Q: A lysine sits in a loop just past a strand of the target, beside a hydrophobic patch. The target is the response regulator receiver protein of Thermosphaera aggregans, possibly just one domain of it, and the binder is a nanobody, numbered sequentially rather than by an antibody scheme.

Target: MVGNNIIVVTVGKGWVSSLASSEKLLVYDMDSRKILAEIPSPGINIDVLEDLLDEYDASILVSTSIPEESILAIEEGGVKIHIVKPVKLEEFLENL

Starting binder: QVQLVESGGGSVQAGGSLRLSCAASGSISDIPEVGWFRQAPGKEREGVAALIIVFRRPYYADSVKGRFTVSLDNAKNTVYLQMNSLKPEDTALYYCAAALAADFEEILPEDYDYWGQGTQVTVSA

A model of the two together, with the target as the first chain:
């Protein structure tokens, strides 16, 4: 069974944000619909970001933008990048 | 750069069904959102249905809810539009389009970045 749907969302000021300007990462379990963690964002520090994504077995990283130089590293770690338009965090989670 | 090719259009009588296909040149799993649009003669292009790819989350214009279904076959790199209970008012040139950023709002042409050539659907009374 493949029910492991952990997503990580880059968040700032209550909105889904860019990676670069994010204040925190929200770790969200789509199966249980629960927030597992809220972590200070590493921003564009890709090594720290990769470690955090691995720690939670994240499958998807959600953001309004990811710098081009970071995309390959994230995807090589097996994480799908999902780009959204700016949206309030609670609205994004409700529409999952 | 994304290339999209629609197929499956044709003629059918009212009450009939058609299935449109939208094949992508690259990996469709890398596309945030795919939308279906239509344009009848003398009318503006309007949104019909959309799919947020990574979540397989569909949404529809009110005029087609319950009759049309959008779906993804990731292995075939294709998004489908199943159109049931077709009406003469559904006659139009149908386009698929890709958006490089997803949203959950109205299906608006200005939000989409790449477009197919279109496939004709004709529904006779």
């Amino acid at each position: 069974m493949v029910g492991n749907n952990i997503i990580v969302v880059t968040v700032g000021k209550g909105w889904v944000s860019s990676l670069a300007s994010s204040e925190k990462l929200l770790v969200y379990d789509m199966d249980s619909r629960k927030i597992l963690a809220e972590i200070p964002s590493p921003g564009i520090n890709i090594d720290v970001l990769e470690d955090l994504l691995d720690e939670y077995d994240a499958s998807i990283l959600v953001s309004t933008s990811i710098p081009e130089e970071s995309i390959l590293a994230i995807e090589e770690g097996g994480v799908k990048i999902h780009i959204v338009k700016p949206v309030k965090l609670e609205e994004f989670l409700e529409n999952l | 750069q994304v290339q999209l090719v629609e197929s499956g259009g044709g003629s059918v009588q009212a009450g009939g069904s058609l299935r449109l296909s939208c094949a992508a040149s690259g990996s469709i799993s890398d596309i945030p959102e795919v939308g279906w649009f239509r344009q009848a003669p003398g009318k503006e292009r309007e949104g019909v249905a959309a799919l947020i790819i990574v979540f397989r989350r569909p949404y529809y214009a009110d005029s087609v809810k319950g009759r049309f279904t959008v779906s993804l076959d990731n292995a075939k790199n294709t998004v489908y539009l199943q159109m049931n209970s077709l009406k003469p008012e559904d006659t139009a040139l149908y386009y698929c389009a890709a958006a490089l950023a997803a949203d959950f709002e109205e299906i608006l042409p200005e939000d989409y970045d790449y477009w197919g050539q279109g496939t004709q659907v004709t529904v006779s009374a």

What kind of evidence do we have about this pair?

A: Every structure and every effect on binding is computed, and nothing is measured. Each trial is compared with the template, meaning the best design so far.

Q: The first trial is A101I. Binder Ala101, in CDR3, rests against target Ile83 and Val84. Is the change likely to strengthen binding?

A: No, predicted binding is far weaker. No reliable pose emerges, so there are no new contacts to read. A bulky, branched side chain may not fit so close to the target's strand.

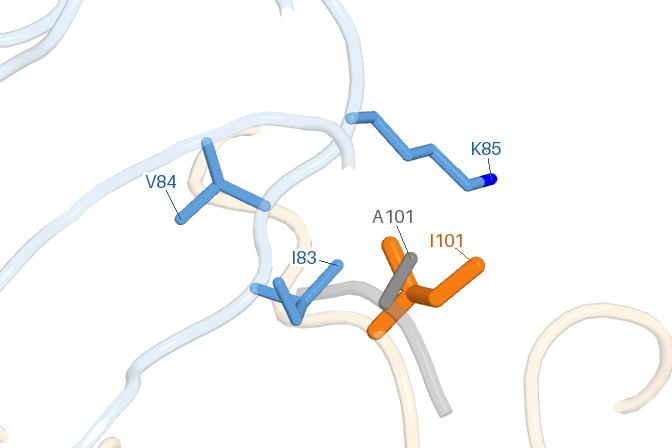
A101I near target Ile83, Val84 and Lys85, with the old side chain gray, the new one orange and target residues blue, as in all close-ups. These views use one predicted model apiece and draw its polar contacts as dashes; only those that persist from model to model count as bonds in the text.

Q: A101K replaces the same alanine beside target Ile83 and Val84. My colleague thinks this variant binds more poorly than the template. Is that true?

A: Yes, much more poorly, by prediction. The lysine lies against target Ile83 and Lys85, giving up Val84, while binder Glu105 ends up near the like-charged target Glu91. Crowding and a positive charge next to Lys85 may both count against it.

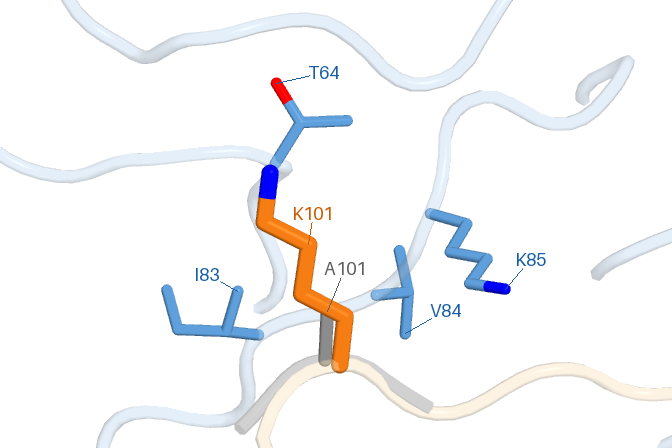
A101K with target Thr64, Ile83, Val84 and Lys85.

Q: R57H and A102P come together. Binder Arg57, in CDR2, hydrogen-bonds to the backbone of target Asn95, and Ala102, in CDR3, pairs backbone to backbone with target Ile83 and Lys85. Are they likely to hurt the interaction?

A: Yes, the predicted loss is large, and the binder has no dependable pose. Proline lacks the amide hydrogen used in backbone pairing, and histidine has less reach than arginine. Either could be responsible.

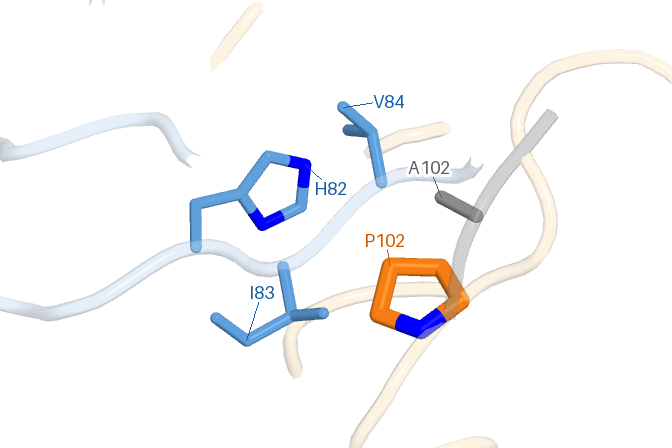
A102P with target His82, Ile83 and Val84.

Q: Binder Asp30, in CDR1, forms a salt bridge with target Lys80 but also lies near the negative Glu75. Is D30F likely to improve binding?

A: No, it is expected to weaken it greatly. The phenylalanine only grazes target Glu75, and binder Glu105 again approaches target Glu91. The ring apparently finds little among these charged residues to make up for the lost salt bridge.

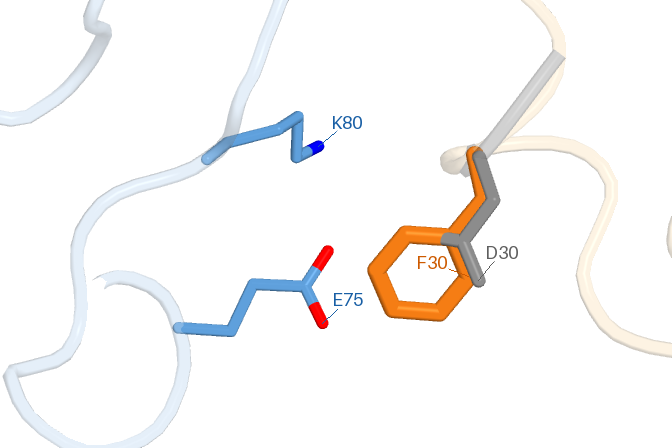
D30F with target Glu75 and Lys80.

Q: Binder Phe55, in CDR2, nestles among target Ile7, Met30, Ile60, His82, Phe92 and Leu96, while Ala101 touches target Ile83 and Val84. Does a variant with F55W and A101G bind more poorly than the template?

A: Yes, it is computed to be far worse, with no trustworthy pose. Tryptophan may overfill the hydrophobic pocket, or glycine may give up useful packing. The trial cannot separate the two.

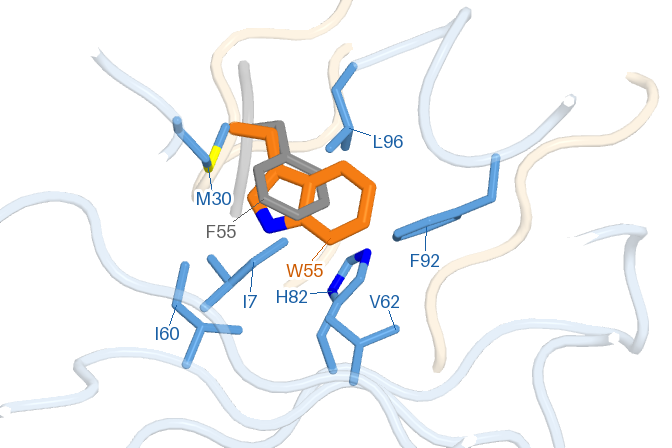
F55W with target Ile7, Met30, Ile60, Val62, His82, Phe92 and Leu96.

Q: A102V alters the binder alanine whose backbone bonds to target Ile83 and Lys85. Would that hurt the interaction?

A: Yes, severely, according to the prediction, which gives no settled pose. Valine keeps its amide hydrogen and normally suits strands, so the likelier problem is room for its branched side chain.

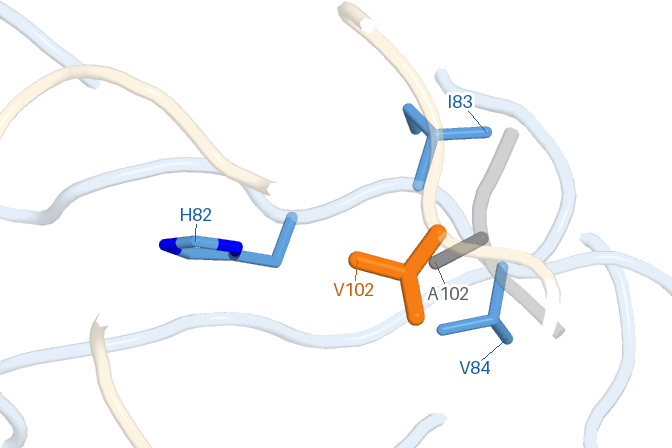
A102V with target His82, Ile83 and Val84.

Q: Binder Asp103, in CDR3, lies against target Lys85. Is D103G likely to strengthen binding?

A: Yes, it is predicted to, and it joins the template. Glycine hardly touches Lys85, but binder Phe104 gains packing on target Val84, and binder Ser29 now bonds to target Lys80 through its backbone. The aspartate had no salt bridge with Lys85, and dropping its side chain may let the loop settle more closely.

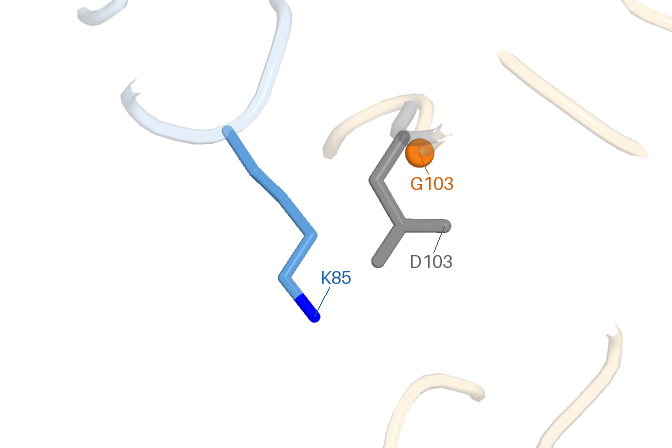
D103G with target Lys85.

Q: Next are V54S and L100V. Binder Val54, in CDR2, contacts target Ile60, Lys80 and His82, and Leu100, in CDR3, just brushes target Ile83. My colleague expects poorer binding. Do the predictions agree?

A: Yes, modelled binding is weaker. The serine hydrogen-bonds to target Lys80 and His82 but leaves Ile60, and binder Asp30 loses its salt bridge to Lys80. Val100 still only brushes Ile83. The new polar bonds may not repay those losses, though the pair leaves the cause open.

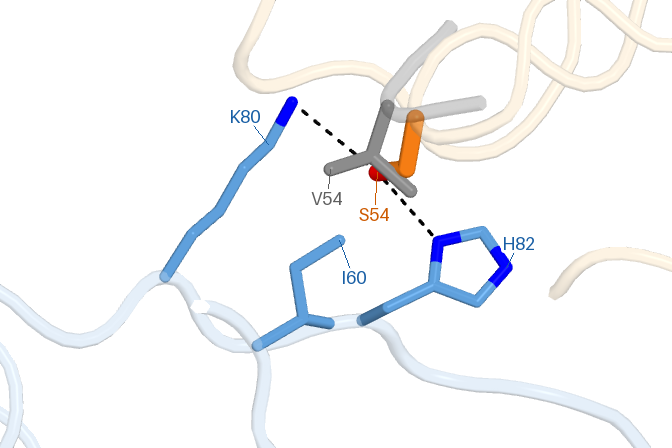
V54S with target Ile60, Lys80 and His82.

Q: A102V returns, now with Gly103 next door. Binder Ala102 still pairs with the backbone of target Ile83 and Lys85. Is the change likely to hurt here?

A: Yes, the predicted loss is again large, with no reliable pose. A flexible neighbor evidently does not make room for valine.

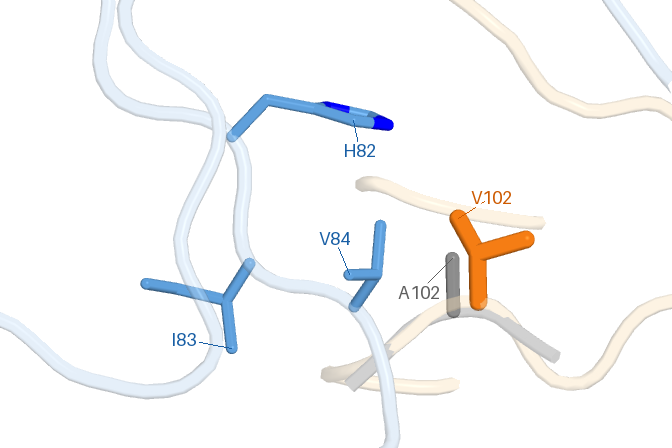
A102V in the Gly103 template, with target His82, Ile83 and Val84.

Q: V54G removes the binder side chain that meets target Ile60, Lys80 and His82. Is that likely to strengthen binding?

A: No, computed binding falls sharply. Glycine keeps only faint contact with target Ile60 and His82. This change stands alone, which suggests that valine's nonpolar bulk matters at the pocket's rim.

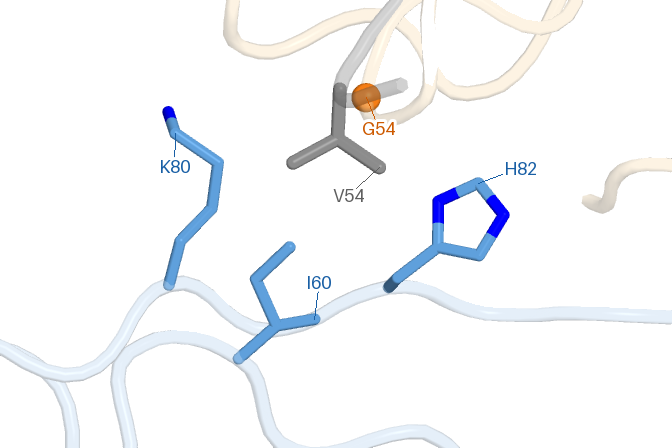
V54G with target Ile60, Lys80 and His82.

Q: Binder Glu105, in CDR3, makes only glancing contact with target Asn95. Does the E105G variant bind more poorly than the template?

A: No, it is predicted to bind more strongly, and the change is kept. Glycine has no lasting target contact, and binder Ala101 loses its packing on target Ile83, so the contacts don't explain the gain. One possibility is the removal of a negative charge that strays near target Glu91 in some earlier variants.

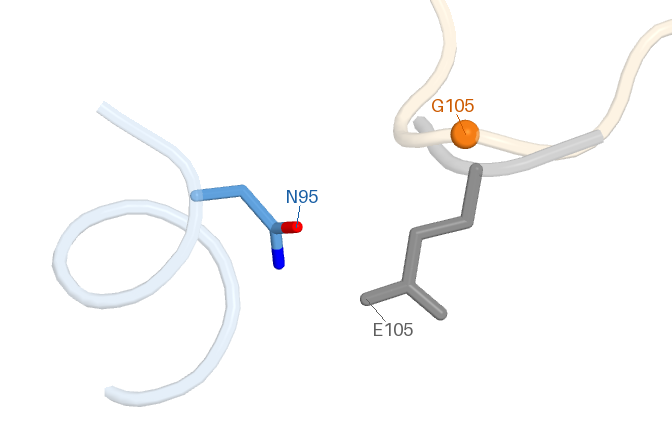
E105G with target Asn95.

Q: Binder Ala101 now sits against target Val84 and Lys85. Is A101S likely to hurt the interaction?

A: Yes, predicted binding is weaker. Ser101 makes a backbone hydrogen bond with target Lys85, and binder Val54 gains contact with target Lys80. But the Val84 packing goes, as does binder Asp111's salt bridge with Lys85. Even a small side chain seems to fit less well here when it is polar.

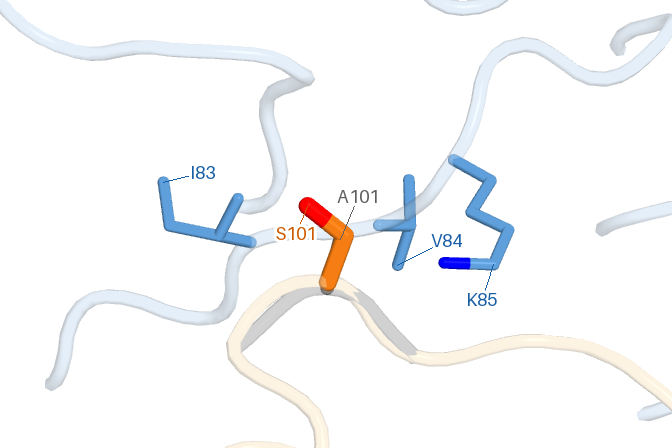
A101S with target Ile83, Val84 and Lys85.

Q: Binder Tyr59, in CDR2, hydrogen-bonds to the backbone of target Asn95. Is Y59F likely to improve binding?

A: No, it is predicted to be about neutral, so the template keeps tyrosine. Without the hydroxyl, the ring only skims Asn95. That hydrogen bond appears to be worth little, perhaps because water can replace it.

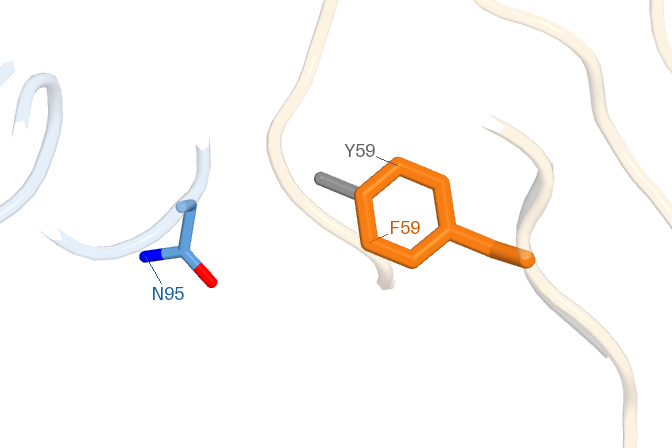
Y59F with target Asn95.

Q: I107E and L108P change two CDR3 residues with no stable target contact. My colleague suspects this variant binds more poorly. Is that so?

A: No, modelled binding is stronger, and both changes enter the template. Glu107 lightly touches target Lys85, and Pro108 stays clear of the target. Binder Val54, Phe55 and Arg57 gain packing on target Lys80, Phe92 and Asn95 respectively, while binder Phe104 leaves Val84. A negative charge near Lys85 or a stiffer loop might help, but neither change is tested alone.

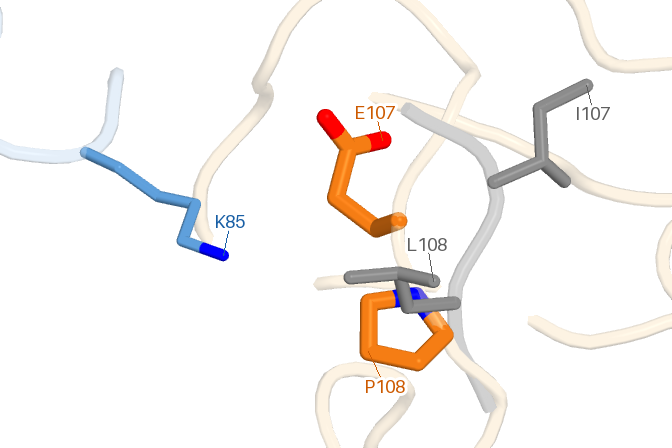
I107E and L108P with target Lys85.

Q: Binder Pro32, in CDR1, grazes target His82 and Ile83, and Ala101 rests on target Val84 and Lys85. Are P32S and A101V together likely to hurt?

A: Yes, the expected loss is large. Ser32 grazes the same residues, and Val101 adds target Ile83 to its contacts. Binder Arg57 stops packing on target Asn95, and binder Asp30 moves away from target Glu75. Crowding at 101 would fit the isoleucine and lysine results, but losing proline's rigidity could also contribute.

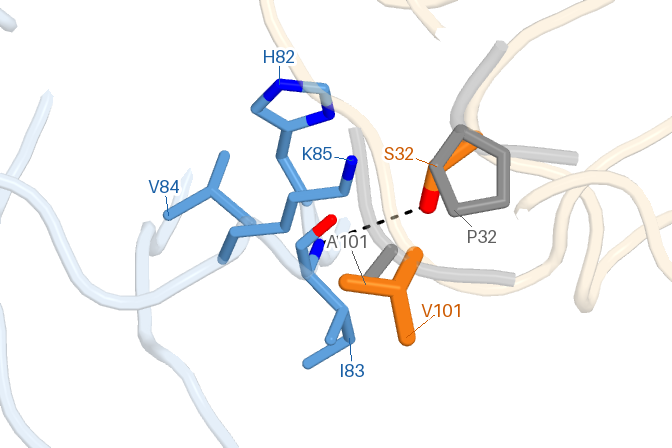
A101V and P32S with target His82, Ile83, Val84 and Lys85.

Q: L100V now comes alone, where binder Leu100 has only slight contact with target Ile83. Is it likely to strengthen binding?

A: No, predicted binding is about the same, and leucine stays. Valine touches Ile83 just as lightly. That points to V54S as the likelier cause of the earlier pair's loss, although the template has changed since.

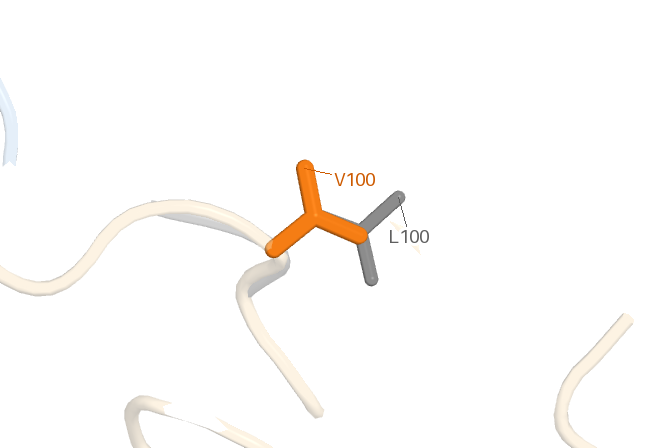
L100V, with no target residue close enough to be drawn.

Q: Binder Gly103 scarcely touches target Lys85. Does the G103E variant bind more poorly than the template?

A: Yes, far more poorly, by prediction. The glutamate lies against Lys85 without forming a salt bridge, much as the original aspartate does. Both acids fare worse than glycine, so this position may need flexibility or space more than an opposite charge.

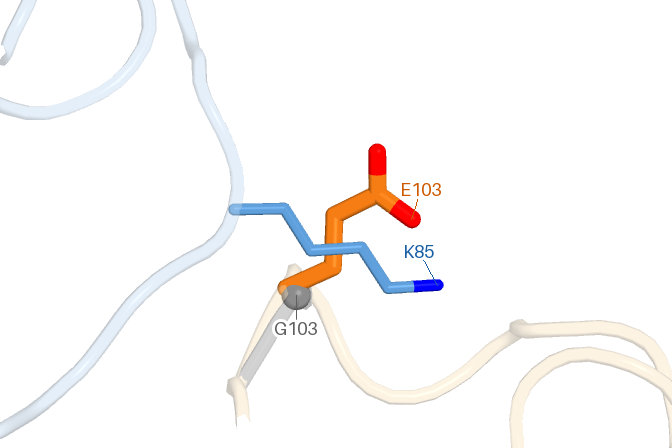
G103E with target Lys85.

Q: Which design comes out best overall?

A: The one carrying D103G, E105G, I107E and L108P, all in CDR3. It is predicted to bind far better than the starting binder, with a confidently modelled interface.

Final binder: QVQLVESGGGSVQAGGSLRLSCAASGSISDIPEVGWFRQAPGKEREGVAALIIVFRRPYYADSVKGRFTVSLDNAKNTVYLQMNSLKPEDTALYYCAAALAAGFGEEPPEDYDYWGQGTQVTVSA

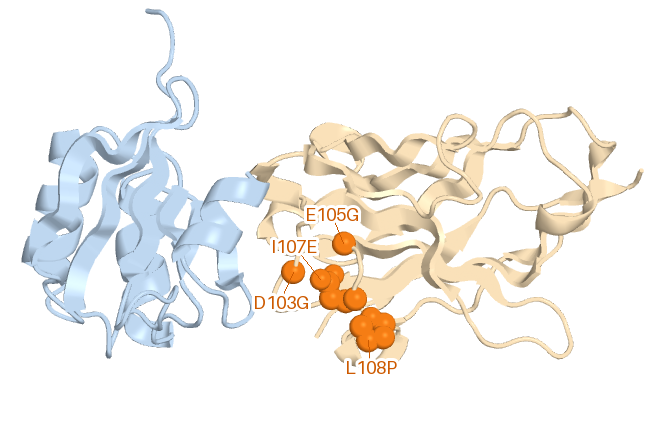
The whole final complex, with the target pale blue, the binder pale orange and the side chains that differ from the start as orange spheres.

Q: What does this target want from a binder?

A: The predictions favor hydrophobic side chains at its pocket and small ones along its strand. Binder Phe55 sits among target Met30, Ile60, His82, Phe92 and Leu96, with Val54 covering Ile60, Lys80 and His82 beside it. Binder Phe104 lies on target Val87, Glu91, Phe92 and Asn95. Along the strand, binder Ala101 packs on target Val84 and Lys85, and Ala102 pairs backbones with Ile83 and Lys85.

Polar support comes from binder Arg57 bonding to target Asn95 and binder Asp111 forming a salt bridge with target Lys85, though Phe104 and Asp111 are never varied. Binder Asp30 is favored over phenylalanine, even if its salt bridge is absent from the final model. Around these anchors, the predictions favor glycine at 103 and 105 and the Glu107 and Pro108 pair, while tolerating valine at 100 and phenylalanine at 59.

They argue against larger or polar side chains at binder position 101, branching at 102, an acid at 103, and stripping the nonpolar bulk from 54.